The target is a bacterial UPF0033 domain-containing protein, with this sequence: MTPDGTPDVTPDLELDCRGMLCPMPVIELARRIGDVGVGALVAVVTADPAARVDVPAWCRMRGQEYVGEDAAGDGQPRHLVRRSA

Its site spans helices and adjoining loops, and the binder starts as this nanobody: QVQLVESGGGLVQPGGSLRLSCVASGFTFSSLTHSKMGWFRQAPGKEREGLSLIRLDSSGLTSYSDSVKGRFTISRDNAKNTVYLQMNSLKPEDTAVYYCVAALLVGGDWIMYWGQGTQVTVSS

The predicted pose of the binder on its target:
């Protein structure tokens, strides 16, 4: 839960891709998603607006679940992916 | 075989402009949904820094790093299989080797190809 009672999301793996331009964060996601088990939540922290297109597209192509977007502790955009396969 | 050939680097005074070109071969732009081309740079003693990328498909969507937003403009010419970087208001801290890149999405995998680099030096 966030301090105001909104549900908090705690990923099983958080990838720091700050300062990277797409597709570099997606390449890192692809390399690291095998580090967690099926059902686990992986977060990708990147400010590049292209990630809003590229991460979901990768998820569709690889059969992973795009959960959504929230913010990291420093306010940077964070993309949430659940390993489905 | 994918090849990327950069040109247009050189010495320029602060406040000046340069236009980099990258001619690509070994793939066609139109068949590569989500694939991109663009530019990274590497200054001495620093890590490579992504600057700008443009989608090769019909969307033509662009992205820029904050360090160059407003000063650099990426564009493409599909007939010439070429991507450009217009660099304006150049500063000494823009001094680096500039690399053309192609990020091709093939079968759900991103594959990165890099040119050999072209030197840009911003100095009085």
């Amino acid at each position: 839960m966030t301090p105001d009672g909104t549900p908090d999301v705690t990923p099983d793996l958080e990838l720091d891709c700050r300062g990277m331009l797409c597709p570099m964060p997606v390449i890192e996601l692809a390399r690291r998603i095998g580090d967690v088990g099926v059902g686990a939540l992986v977060a990708v922290v990147t400010a590049d607006p292209a990630a809003r297109v590229d991460v979901p597209a990768w998820c569709r192509m690889r059969g992973q679940e795009y959960v959504g977007e929230d913010a990291a502790g420093d306010g940077q955009p964070r993309h949430l992916v659940r390993r489905s396969a | 075989q994918v090849q990327l050939v950069e040109s247009g680097g050189g010495l320029v005074q602060p406040g000046g402009s340069l236009r980099l070109s990258c001619v690509a071969s070994g793939f066609t732009f139109s068949s590569l949904t989500h694939s991109k081309m663009g530019w990274f740079r590497q200054a001495p003693g620093k890590e490579r820094e992504g600057l700008s990328l443009i989608r090769l498909d019909s969307s033509g969507l662009t992205s820029y790093s904050d360090s160059v937003k407003g000063r650099f403009t990426i564009s493409r010419d599909n007939a010439k299989n070429t991507v450009y970087l217009q660099m304006n208001s150049l500063k000494p801290e823009d001094t680096a080797v500039y690399y053309c890149v192609a990020a091709l999405l093939v079968g759900g995998d991103w594959i990165m190809y890099w040119g050999q680099g072209t030197q840009v030096t911003v100095s009085s």

Numbering runs sequentially along each chain, without an antibody scheme. The target site combines a nonpolar patch (Leu21 to Met24, Val26, Ile27) with a stretch from Asp48 to Arg62 that mixes charged and nonpolar side chains. Every structure here, and every gain, loss or lack of change, is a computed estimate rather than a measurement.

Would D109E make the binder better?

Prediction: Probably not; it looks unchanged. Asp109 in CDR3 forms a salt bridge with target Arg62, while the longer glutamate finds no lasting partner. That bridge may therefore contribute little. The starting design remains the current lead.

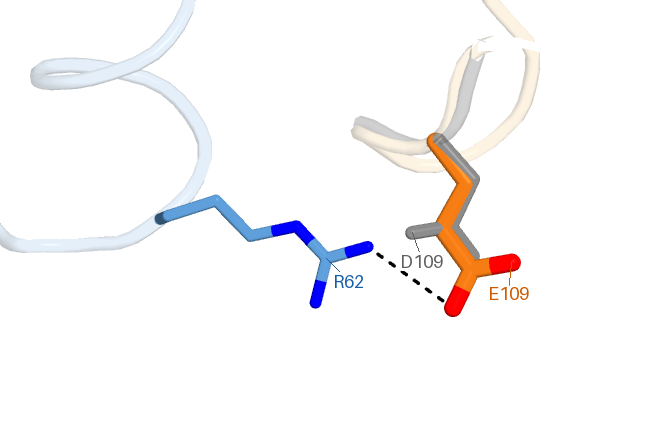
D109E beside target Arg62, with old side chains gray, new ones orange and target residues blue in all close-ups. Dashes in these pictures mark polar contacts in a single prediction; the text counts only contacts that most of the models share.

Is K36I+G107D+D109G favourable or unfavourable for binding?

Prediction: Unfavourable. The mutations remove two salt bridges, from CDR1 Lys36 to target Asp54 and from Asp109 to target Arg62, which binder Gly107 also grazes. The design cannot be placed reliably, so blaming the lost charge pairs is only an inference.

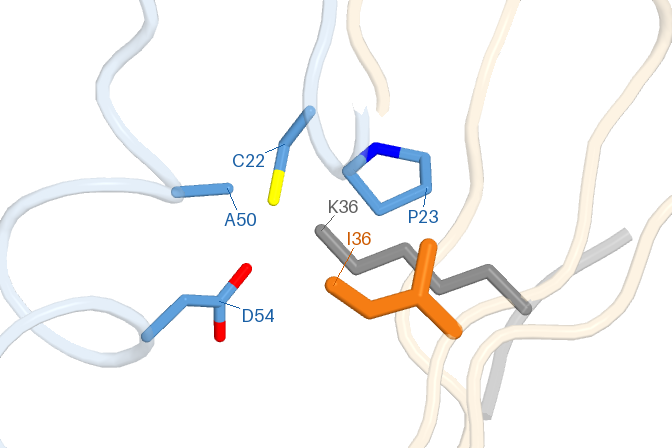
K36I among target Cys22, Pro23, Ala50 and Asp54.

What does L53F+A103V+G107S+G108Q do to the interaction?

Prediction: It loosens it. Leu53 in CDR2 rests on target Leu21 and Ala103 in CDR3 on target Pro23, while both glycines skim the surface. Every replacement is larger, so crowding is plausible, though the new contacts are uncertain.

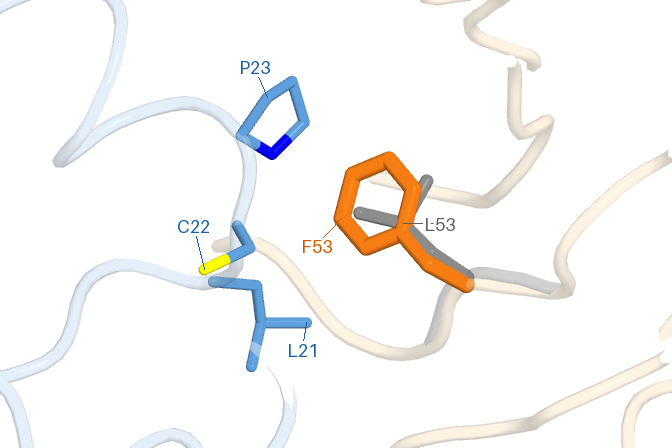
L53F overlaid on the earlier pose, with target Leu21, Cys22 and Pro23.

Is the effect of K36Y on affinity enhancing, neutral or detrimental?

Prediction: Strongly enhancing. Tyr36 trades lysine's salt bridge with target Asp54 for a hydrogen bond and packs against target Cys22, Pro23 and Asp54. A ring with a polar tip seems to suit this border between nonpolar and charged surface. Binder His34 also gains a hydrogen bond to target Asp54, and binder Trp110 gains packing against target Asp54 and Trp58. This design becomes the current lead.

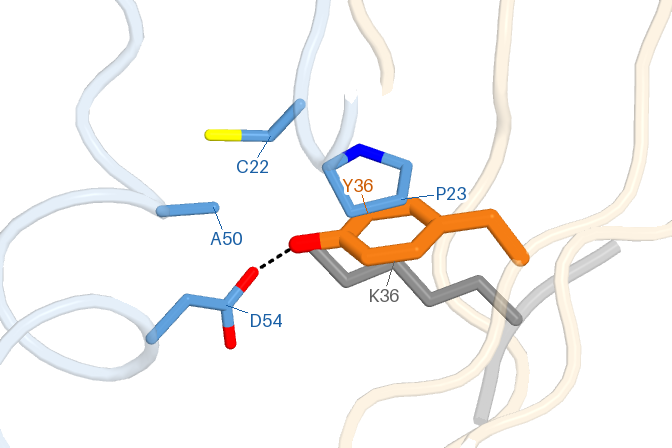
K36Y among target Cys22, Pro23, Ala50 and Asp54.

Would R55F improve the binder?

Prediction: Probably not; it looks far worse. Arg55 in CDR2 supplies the remaining salt bridge to target Asp54. No dependable pose emerges with phenylalanine, perhaps because the acid is left without a compensating charge.

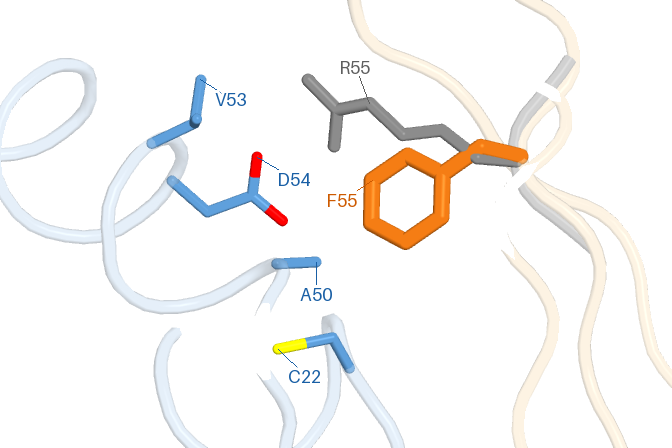
R55F overlaid on the earlier pose, with target Ala50, Val53 and Asp54.

Does L53K+R55I+L61I favour binding?

Prediction: No, it is strongly unfavourable. Lys53 keeps contact with target Leu21, hydrogen-bonds to the target's Cys22 backbone and pairs with its Asp48. However, Ile55 loses the bridge to target Asp54, and the new bonds apparently cannot compensate. Binder position 61, also in CDR2, has no stable contact before or after.

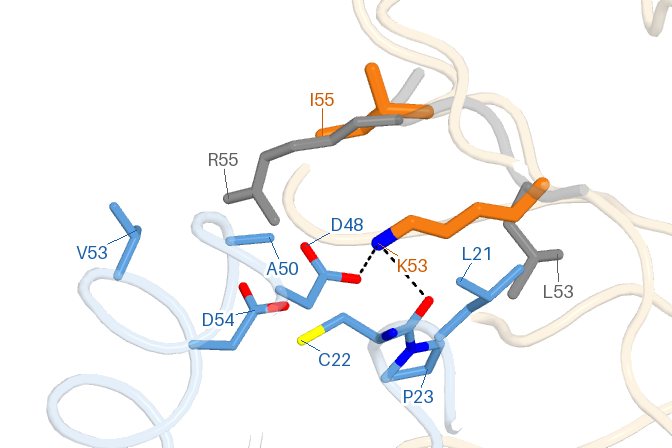
L53K and R55I with target Leu21, Cys22, Asp48 and Asp54.

How does H34Y+L105F+W110Y affect the interaction?

Prediction: It tightens it. In CDR1, Tyr34 stays against target Val53 and Ala57 but hydrogen-bonds to target Arg60 instead of Asp54. In CDR3, Phe105 reaches target Trp58 as well as Met61, while the smaller Tyr110 keeps target Pro23, Val26 and Ile27 and releases Asp54 and Trp58. Aromatic rings plausibly suit these largely nonpolar surfaces, though no single mutation can take the credit. All three enter the current lead.

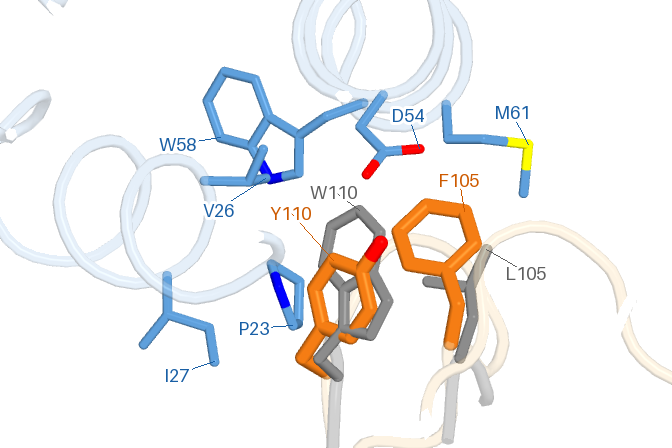
W110Y and L105F with target Pro23, Val26, Ile27, Trp58 and Met61.

Is V106I enhancing, neutral or detrimental for affinity?

Prediction: Neutral. Neither side chain at this CDR3 position holds a contact with the target, which probably explains why an extra carbon matters little. The current lead keeps valine.

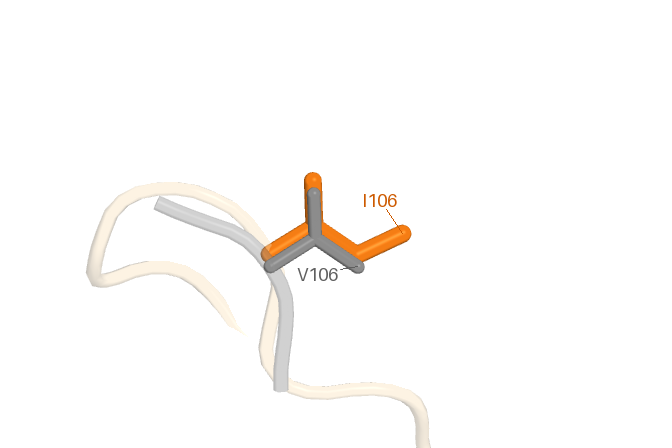
V106I, with no target residue close enough to draw.

Would Y34G+Y36V+L61F+A103N make a better binder?

Prediction: Probably not; it looks much worse. Both CDR1 rings go, along with their hydrogen bonds. Leu61, now against target Ala50, grows bulkier, and a polar asparagine replaces the alanine on target Pro23. Any of these could hurt, and the resulting pose is unreliable.

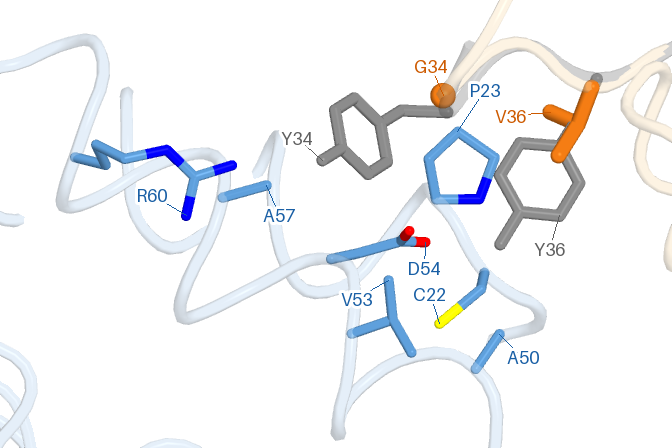
Y36V and Y34G overlaid on the earlier pose, with target Pro23, Asp54 and Ala57.

Is L61R+D109W+Y110N favourable or unfavourable for binding?

Prediction: Highly unfavourable. Charged or polar groups replace the leucine on target Ala50 and the tyrosine on target Pro23, Val26 and Ile27, and the bridge to target Arg62 goes. A mismatch with nonpolar surface seems likely, but no trustworthy structure confirms it.

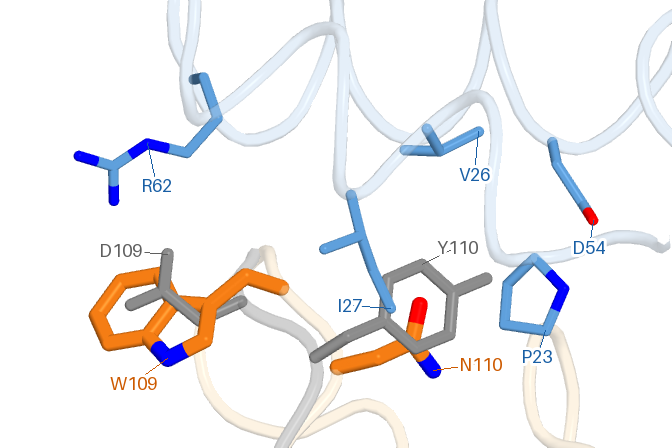
Y110N and D109W overlaid on the earlier pose, with target Pro23, Val26, Ile27 and Arg62.

What does Y36V+L53F+A103L do to the interaction?

Prediction: It loosens it greatly. Valine cannot reproduce Tyr36's hydrogen bond to target Asp54, and the residues facing target Leu21 and Pro23 both grow. The binder's placement is uncertain, but a gap beside a crowded patch could explain the loss.

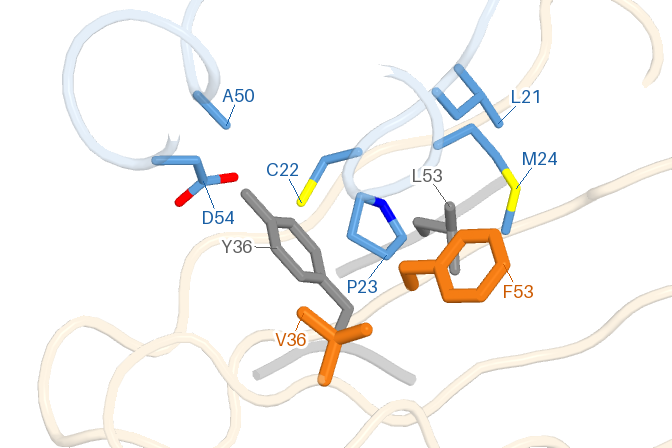
Y36V and L53F with target Leu21, Cys22, Pro23 and Asp54.

How should the effect of Y34S+Y36Q+L61W+M112L on affinity be classified?

Prediction: Strongly detrimental. Serine and glutamine can form hydrogen bonds but lack the tyrosines' broad packing faces. The residues touching target Ala50 and Ile27 change too, and without a credible pose the causes stay unresolved.

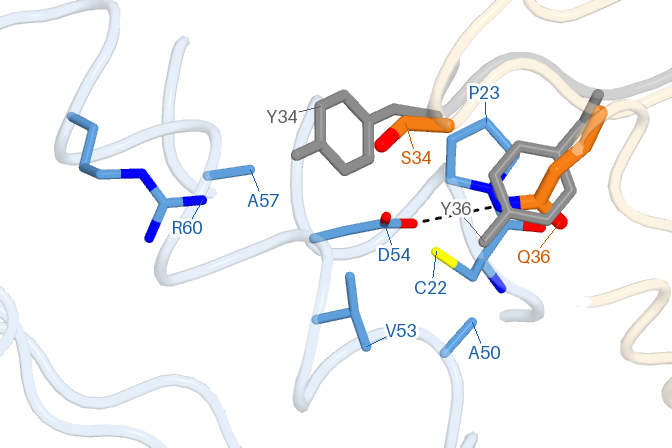
Y36Q and Y34S with target Pro23, Val53, Asp54 and Ala57.

Would Y34G+Y36K+R55F+D109E make the binder better?

Prediction: Probably not; it looks far worse. Target Asp54 loses its partners Tyr36 and Arg55, and glycine removes the ring on target Val53 and Ala57. These losses likely outweigh D109E, earlier neutral alone, although the new contacts cannot be established.

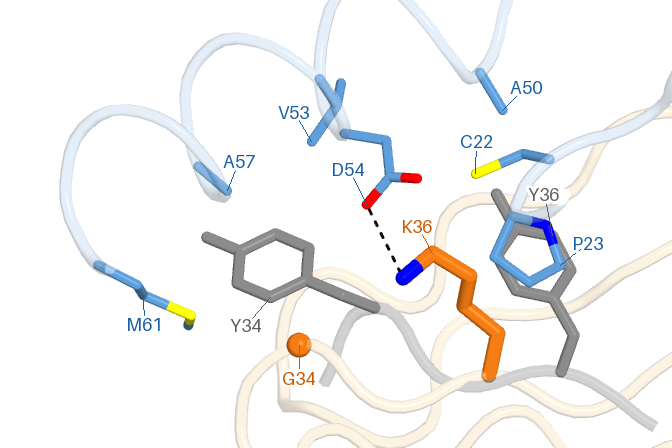
Y36K and Y34G with target Pro23, Val53, Asp54 and Ala57.

Does M37V+L61I+F105L+V106I favour binding?

Prediction: Yes, it is favourable. Ile61 touches target Pro49 as well as Ala50, while the restored Leu105 keeps target Met61 and gives up Trp58. Val37 in CDR1 and Ile106 make no lasting target contact. Elsewhere, binder Arg55 adds a hydrogen bond to the target's Ala50 backbone and packing against its Val53, and framework Ser63 hydrogen-bonds to target Asp48. Better seating around CDR2 may explain the gain, which belongs to the four mutations together. This design becomes the current lead.

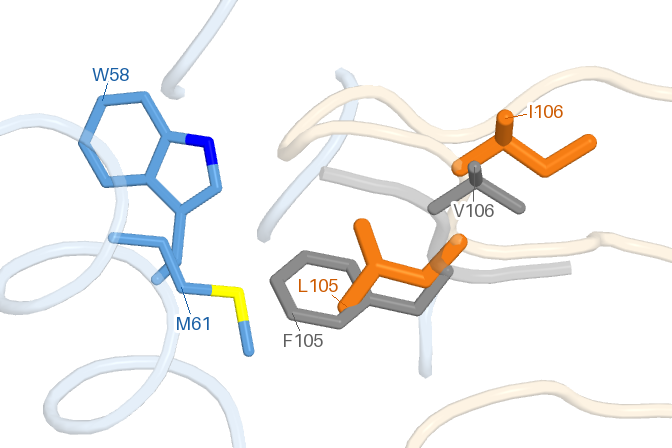
F105L and V106I with target Trp58 and Met61.

How does R55L+I61M+L105V+G108Y change the interaction?

Prediction: It loosens it sharply. Leucine can make neither Arg55's bridge to target Asp54 nor its hydrogen bond to target Ala50, echoing earlier losses at this position. The other mutations alter residues near target Pro49 and Met61, with unclear effects because no convincing pose emerges.

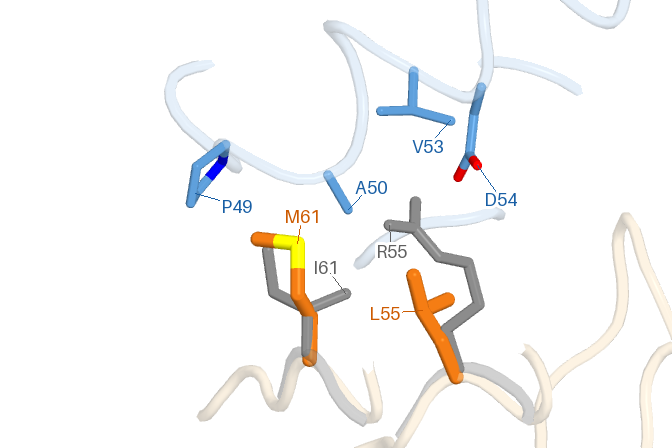
R55L and I61M overlaid on the earlier pose, with target Pro49, Ala50, Val53 and Asp54.

Is Y34L+G108L+D109S enhancing, neutral or detrimental for affinity?

Prediction: Very detrimental. Tyr34 in the current lead covers target Val53, Ala57 and Met61, whereas leucine misses Val53. Ser109 loses the bridge to target Arg62, and Ile61 leaves target Pro49. New packing, by Leu108 on target Met61 and Arg62 and by Ser63 on target Leu21, appears insufficient.

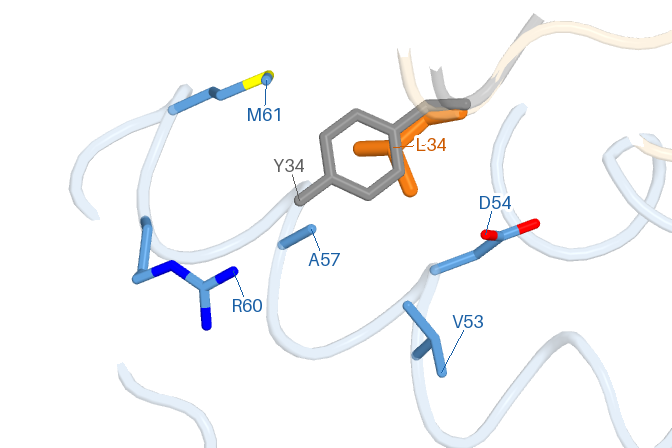
Y34L with target Val53, Ala57 and Met61.

Would Y34H+V37M+Y110W improve the binder?

Prediction: Probably not; it looks much worse. With these starting residues back, His34 exchanges tyrosine's packing for a hydrogen bond to target Asp54, and Trp110 regains target Asp54 and Trp58. Yet Arg55 loses target Ala50 and Val53, and Ile61 loses target Pro49, suggesting that CDR2 sits less well.

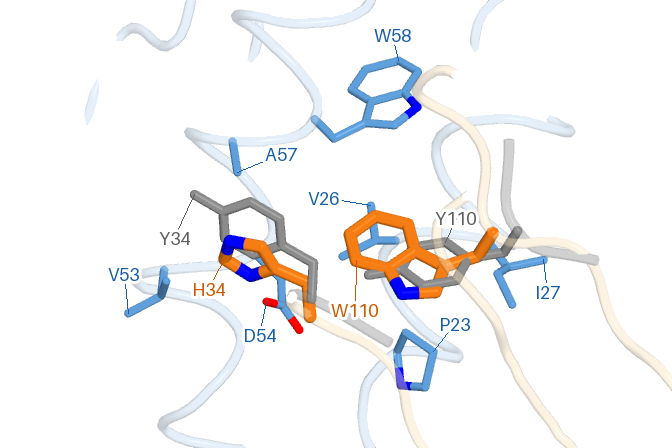
Y110W and Y34H with target Pro23, Asp54, Ala57 and Trp58.

Is L32E+Y34H+Y36R+Y110W favourable or unfavourable for binding?

Prediction: Strongly unfavourable. Arg36 forms a salt bridge with target Asp54 but loses target Cys22, so charge seems a poor substitute for the ring. His34 disengages, position 32 stays out of contact, and Trp110 covers the same residues as tyrosine. CDR2 again loses contacts with target Pro49, Ala50 and Val53.

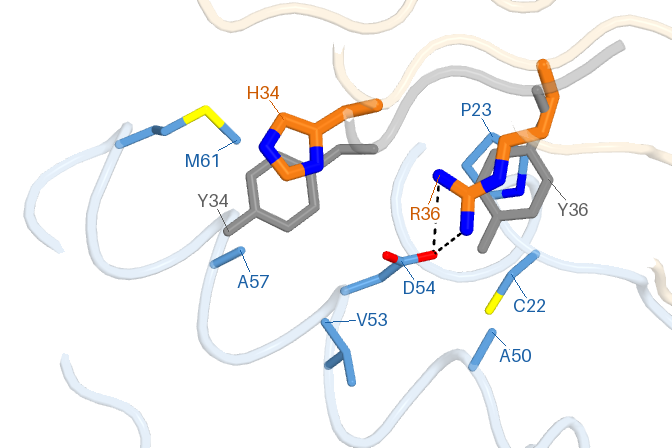
Y36R and Y34H with target Cys22, Pro23, Asp54 and Ala57.

What does Y34H+Y36S+V37M do to the interaction?

Prediction: It loosens it greatly. Ser36 only brushes target Cys22 and Pro23 and seems too short to reach Asp54. His34 hydrogen-bonds to that target acid but packs only against target Ala57. Met37 makes no firm contact, and the same CDR2 contacts disappear.

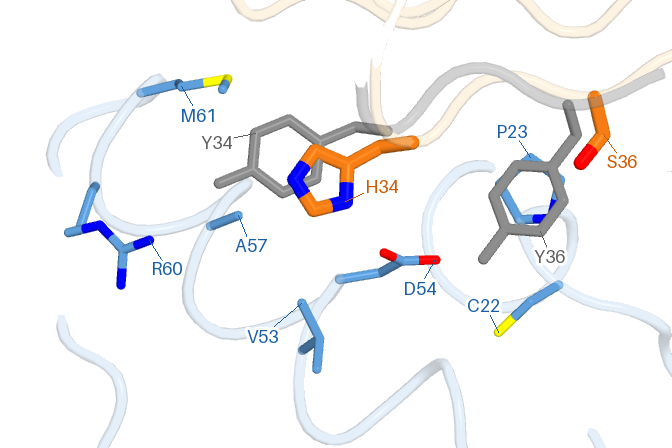
Y34H and Y36S with target Cys22, Pro23, Asp54 and Ala57.

The best design overall is the one produced by M37V+L61I+F105L+V106I. It differs from the start by H34Y+K36Y+M37V+L61I+V106I+W110Y and is predicted to bind far better, with a confidently modelled interface.

Its sequence is: QVQLVESGGGLVQPGGSLRLSCVASGFTFSSLTYSYVGWFRQAPGKEREGLSLIRLDSSGITSYSDSVKGRFTISRDNAKNTVYLQMNSLKPEDTAVYYCVAALLIGGDYIMYWGQGTQVTVSS

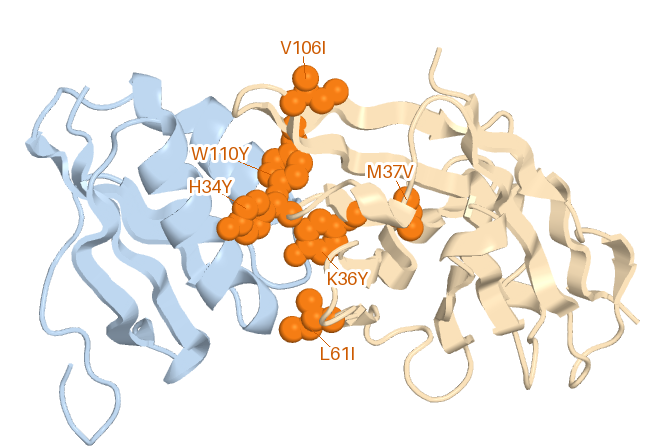
The final complex, with the target pale blue, the binder pale orange and side chains that differ from the start as orange spheres.

What does this target want from a binder?

The predictions favour surrounding target Asp54 with two binder residues: Tyr36, which combines a hydrogen bond with ring packing, and Arg55, which supplies positive charge. Single mutations support both. Evidence from combined mutations favours Tyr34 against target Val53, Ala57 and Met61, Ile61 against target Pro49 and Ala50, and Tyr110 over target Pro23, Val26 and Ile27.

On the binder, Phe40, Leu53, Ala103, Leu105 and Met112 complete the nonpolar contacts, while Ser63 and Asp109 add polar ones, the latter apparently dispensable in the starting design. The predictions disfavour designs that replace either CDR1 tyrosine, make position 55 nonpolar or enlarge positions 53 and 103, and new contacts elsewhere should not be expected to repay losses around target Asp54.